The target is a MOSC domain-containing protein from Pseudomonadota: MSGRLGGIARHDRPRGAVETLDHVSVSRELGVRGDLRGAIRPGKSGRRQVSLIEAESWQAALAALQLSADQWLPWHVRRANLLVEGIRLPREAGKVIAIGSTLRIETTCECDPCSRMDEILPGLKLALMLDWRGGVLGRVLTDGEIAIGDEVRIEE

The starting design is a 63-residue minibinder: SKSADDDEFERKMKELERAGGKDERKVESLEELMASDDEHDRKVGLNLVQIMIEMAKEKKRAQ

The site is a largely hydrophobic patch formed by two stretches of the target. One supplies helical A64 and L65 and loop residue Q66; the other supplies helical L126, A127 and M129 and loop residue L130. The binder lays helix 3 across both, with K43, V44 and N47 facing the first and L48, I51, M52, E54 and M55 facing the second. All structures and binding effects here are computed, not measured.

## Candidate 1: E54N

Binder E54, on helix 3, rests against target L130. E54N is worth a look, because it is predicted to impair binding severely. The complex has no reliable arrangement, so the starting design remains the incumbent. Asparagine is shorter, uncharged and less comfortable in a helix, and any of these could matter.

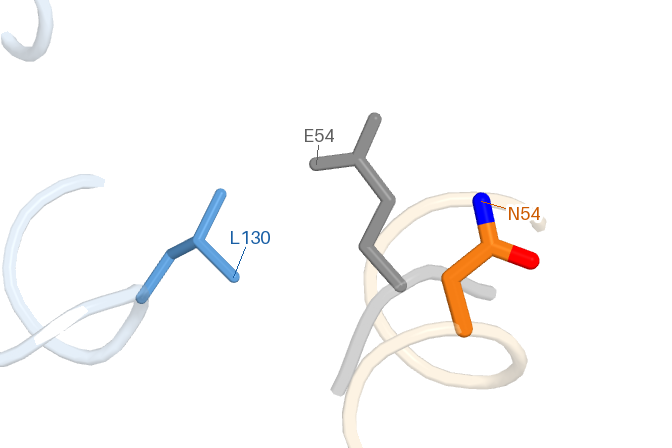
E54N laid onto the earlier pose near target L130, with the old side chain gray, the new one orange and target residues blue. Here and below, any dashes link polar atoms that lie close in one sampled model; the text counts only contacts that most of the models share.

## Candidate 2: I51T

Binder I51 sits on helix 3 among target L126, A127 and L130. Compared with the incumbent, I51T produces much looser predicted binding. The binder cannot be placed with confidence. Threonine keeps the branched shape but is smaller, and it probably brings a hydroxyl into a spot that favors hydrocarbon.

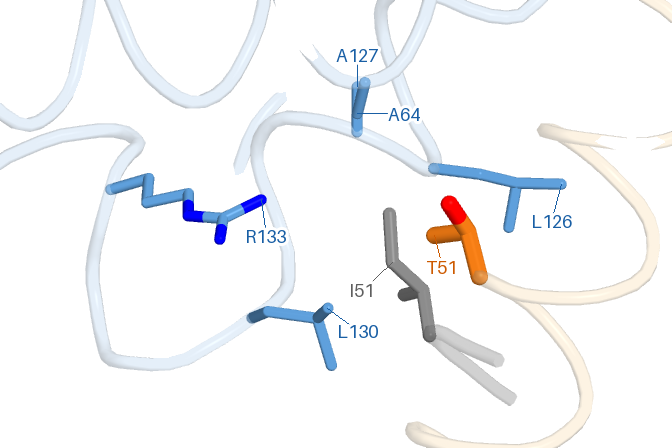
I51T with target A64, L126, A127, L130 and R133.

## Candidate 3: I51R

I51R puts a long, charged side chain where the isoleucine meets target L126, A127 and L130. The modeled complex suggests that this greatly loosens binding. No convincing fit emerges, plausibly because arginine's charge is costly to bury between leucines.

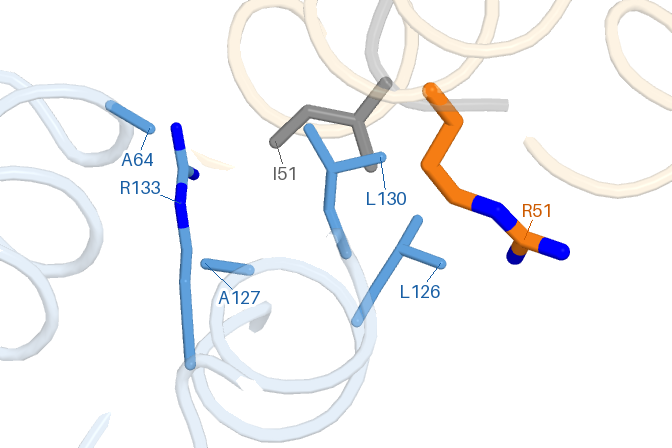
I51R laid onto the earlier pose, with target A64, L126, A127, L130 and R133.

## Candidate 4: E58N

Binder E58, toward the end of helix 3, only grazes target L130. The likely effect of E58N is that binding gets stronger, and the edit is carried forward in a new incumbent. N58 has the same marginal contact, so the contacts do not explain the gain.

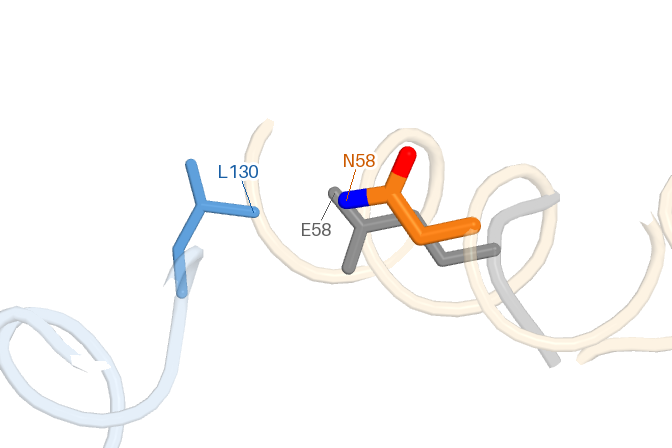
E58N with target L130.

## Candidate 5: M55Y

Binder M55, on helix 3, lies against target M129 and L130. M55Y gets flagged as probably binding far more loosely than the incumbent. Its placement on the target is uncertain. A flexible methionine may adapt to this surface in a way that a broad, rigid ring cannot.

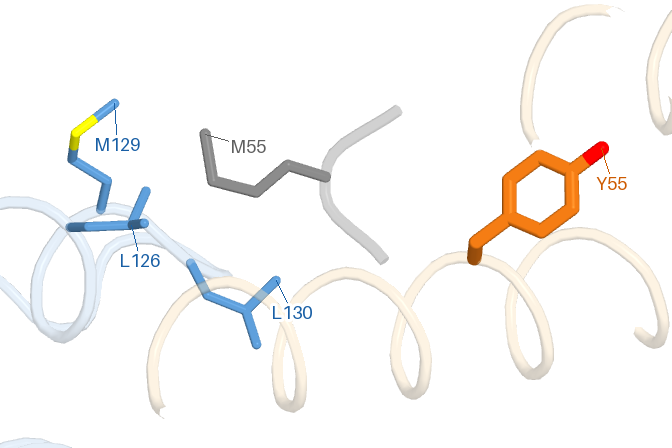
M55Y laid onto the earlier pose, with target L126, M129 and L130.

## Candidate 6: H40I

The binder is changed by H40I, at an early helix 3 position that just brushes target Q66. What follows for predicted binding is a large impairment. There is no dependable bound model, and so faint a contact hardly explains that. Perhaps this edge of the interface needs a polar side chain.

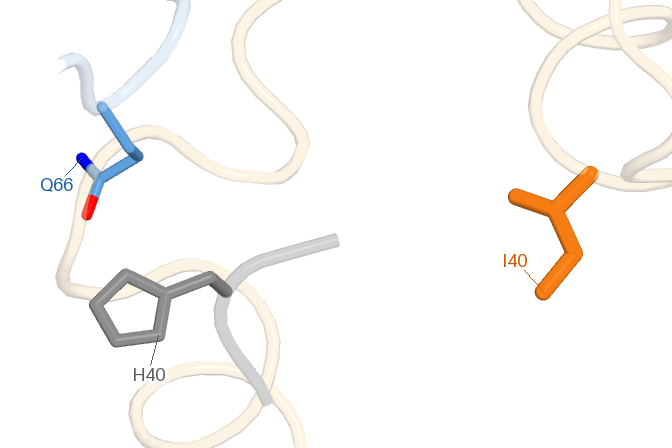
H40I laid onto the earlier pose, with target Q66.

## Candidate 7: V44L

Binder V44, on helix 3, nestles against target L65 and Q66. V44L deserves a look, because it is expected to weaken binding sharply. The binder no longer docks convincingly. Both residues are hydrophobic, so leucine's extra length or different branching is the likely problem.

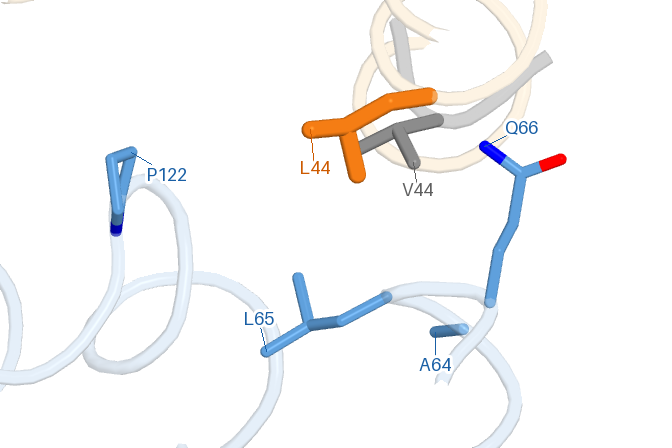
V44L with target A64, L65, Q66 and P122.

## Candidate 8: E54K

E54K reverses the charge of the binder glutamate beside target L130. Compared with the incumbent, it produces looser predicted binding. K54 still reaches L130, presumably through its aliphatic stem. Since that contact survives, the loss may reflect charge, although E54 has no evident salt bridge to the target.

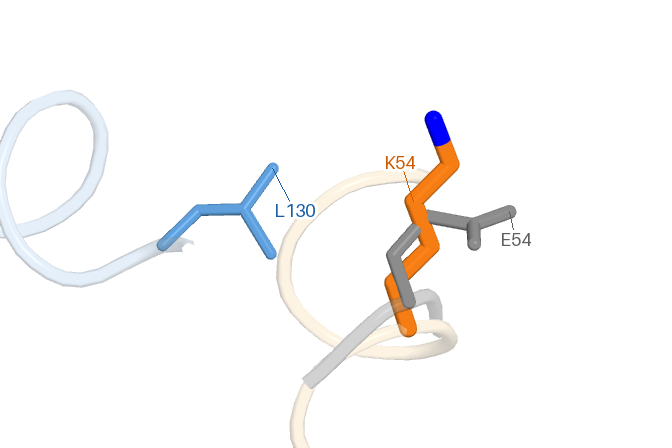
E54K with target L130.

## Candidate 9: N47Y

Binder N47, on helix 3, touches target A64 and hydrogen-bonds to its backbone. The modeled complex suggests that N47Y loosens binding greatly against the incumbent. No trustworthy arrangement remains. Tyrosine is probably too long to reproduce a bond made by a compact amide, and it may crowd the target backbone.

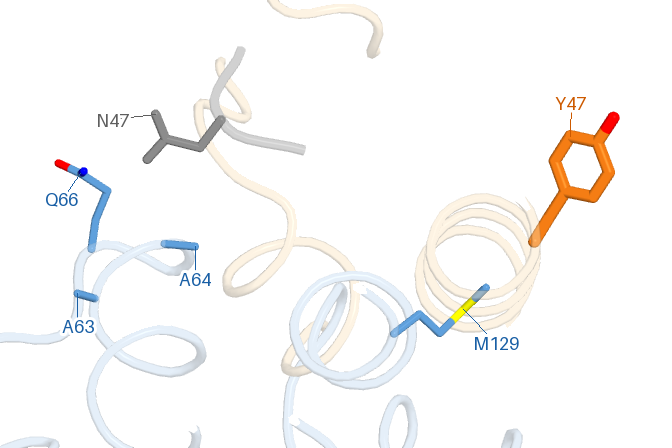
N47Y laid onto the earlier pose, with target A63, A64, Q66 and M129.

## Candidate 10: L48I

Binder L48, on helix 3, presses against target L126. The likely effect of L48I is that binding gets much weaker. The binder's position becomes uncertain. The two side chains are isomers, which points to shape: branching next to the backbone may spoil the fit or strain the helix.

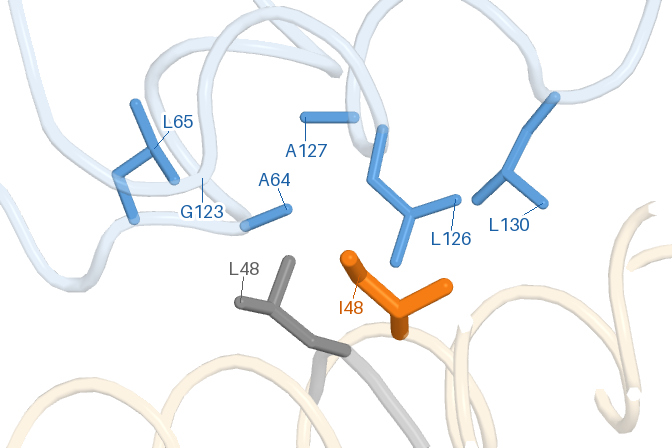
L48I with target A64, L65, G123, L126, A127 and L130.

## Candidate 11: E54R

E54R replaces the binder glutamate at target L130 with arginine. It is flagged as probably binding much more loosely than the incumbent. The complex is too uncertain to assign contacts. With asparagine and lysine also losing, the position seems to prefer glutamate's combination of length and negative charge.

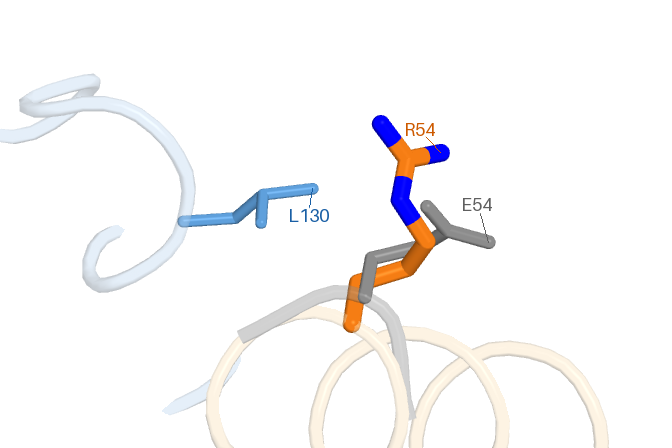
E54R with target L130.

## Candidate 12: I51A

The binder is changed by I51A, trimming the side chain that meets target L126, A127 and L130 to a methyl. What follows is a large computed impairment of binding. No well-defined complex forms in the model. Alanine suits helices, so lost hydrophobic bulk is the likelier cause.

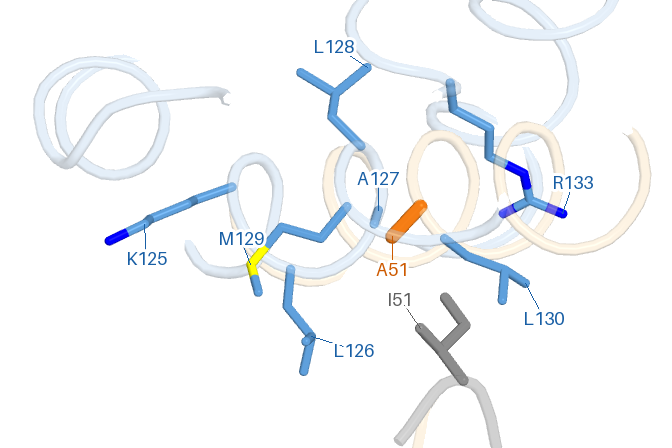
I51A laid onto the earlier pose, with target K125 through L130 and R133.

## Candidate 13: K22Y

Binder K22 lies in a loop and makes no consistent contact with the target. K22Y is worth a look, because it is predicted to improve binding greatly. It joins E58N in the incumbent.

Y22 makes no consistent contact either, but the binder shifts on the target. On binder helix 2, R25 gains a salt bridge to target D112, and K26 settles against target L126 and M129. In exchange, binder K43 and V44 lose their packing with target Q66, as does N47 with target A64. The tyrosine probably acts indirectly, perhaps by altering the loop so that helix 2 engages more fully.

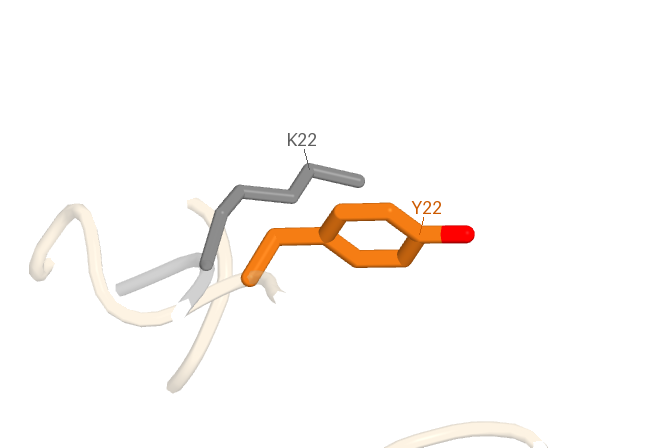
K22Y with the old binder laid onto the new pose and no target residue close enough to draw.

## Candidate 14: L30V

Binder L30, on helix 2, contacts target L126. Compared with the incumbent, L30V produces looser modeled binding. V30 still touches L126, but binder M52 loses its contact with that residue. The longer leucine may support a cluster that holds both helices around L126.

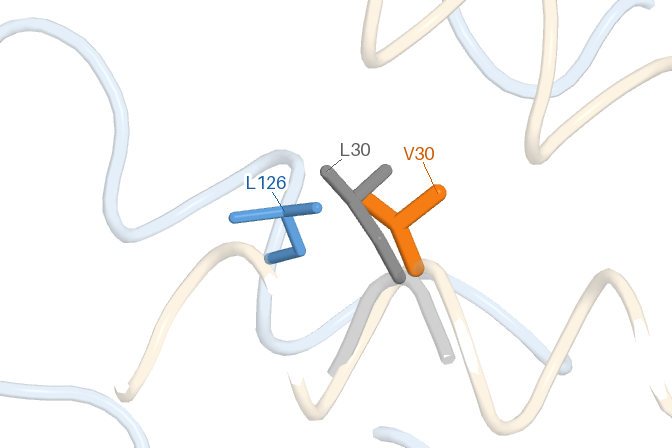
L30V with target L126.

## Candidate 15: E28R

Binder E28, on helix 2, has no lasting contact with the target. The modeled complex suggests that E28R leaves binding essentially unchanged, and the edit is not kept. R28 also finds no regular partner, which probably explains why the charge reversal is tolerated.

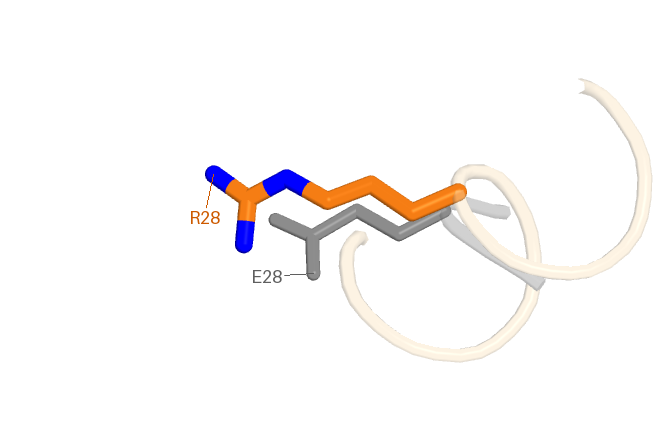
E28R, with no target residue close enough to draw.

## Candidate 16: I51Y

In the shifted pose, binder I51 sits against target A64 and L130. The likely effect of I51Y is that binding gets far weaker. Y51 keeps L130 and both touches and hydrogen-bonds to target R133, but it gives up A64. Binder N47 also loses target Q66, and binder M52 loses target L126. The ring seems to disturb more packing than its hydrogen bond repays, consistent with a position that needs a hydrophobe of about isoleucine's size.

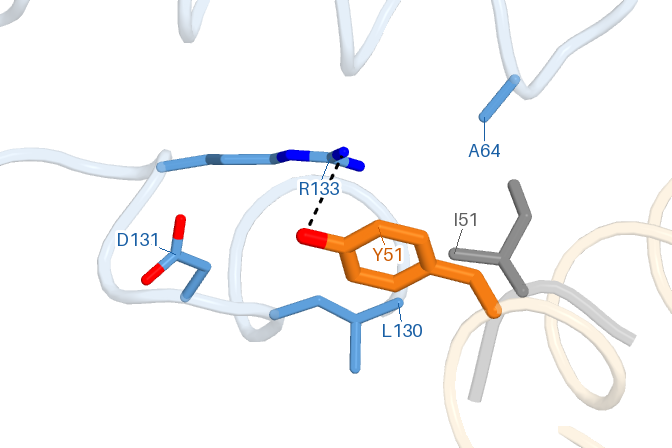
I51Y with target A64, L130, D131 and R133.

## Candidate 17: D6N

Binder D6, on helix 1, has no stable partner on the target. D6N is flagged as probably indistinguishable from the incumbent, which stays. N6 is equally uninvolved, so this charge appears to matter little.

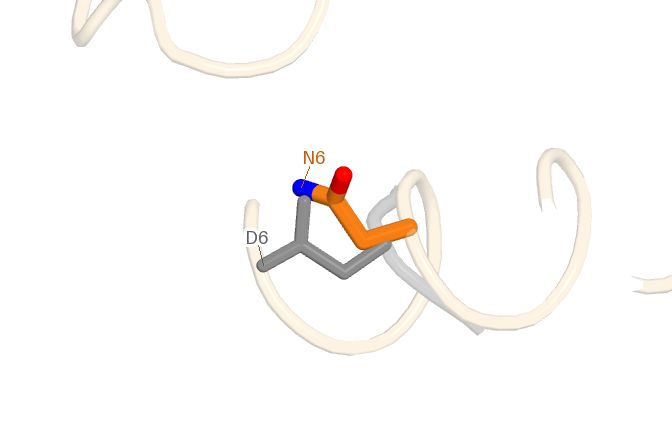
D6N, with no target residue close enough to draw.

## Candidate 18: E32R

The binder is changed by E32R, at a helix 2 glutamate lying near the similarly negative target D118. What follows for predicted binding is essentially no net effect, and E32 stays. R32 lies near positive target K125, so the edit may simply trade one repulsion for another.

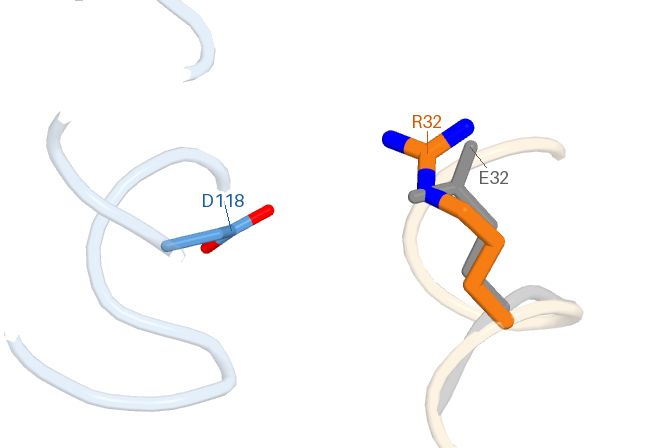
E32R with target D118.

## The final design

The best design carries K22Y and E58N: SKSADDDEFERKMKELERAGGYDERKVESLEELMASDDEHDRKVGLNLVQIMIEMAKNKKRAQ

It is predicted to bind far better than the starting design, with a confidently modeled interface built from helices 2 and 3.

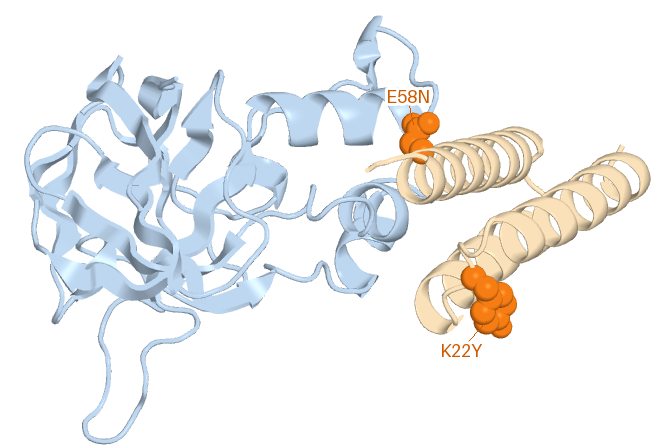
The final complex, with the target pale blue, the binder pale orange and the side chains changed by K22Y and E58N as orange spheres.

## What this target wants

The predictions favor closely fitted hydrophobic side chains around target L126 and L130, supplied by binder L30, L48, I51, M52 and M55, with V44 against target L65. Shape appears to matter as well as hydrophobicity. Among the residues tried, the preferences are leucine at 30 and 48, valine at 44, isoleucine at 51 and methionine at 55.

Polar residues border this core. Binder H40 and N47 hydrogen-bond to the backbone of target Q66 and A64, respectively, and glutamate is preferred at 54 for reasons the contacts leave open. On helix 2, R25 pairs with target D112, K26 lies across target L126, M129 and L130, and L33 covers target P122 and G123, though no edit tests these three. The models also favor Y22 and N58, neither of which has a substantial target contact.

The predictions argue against shrinking, charging or enlarging binder position 51, putting tyrosine at 47 or 55, putting isoleucine at 40, or assuming that swaps among valine, leucine and isoleucine are harmless. The charge edits tried at binder 6, 28 and 32 are tolerated but bring no expected gain.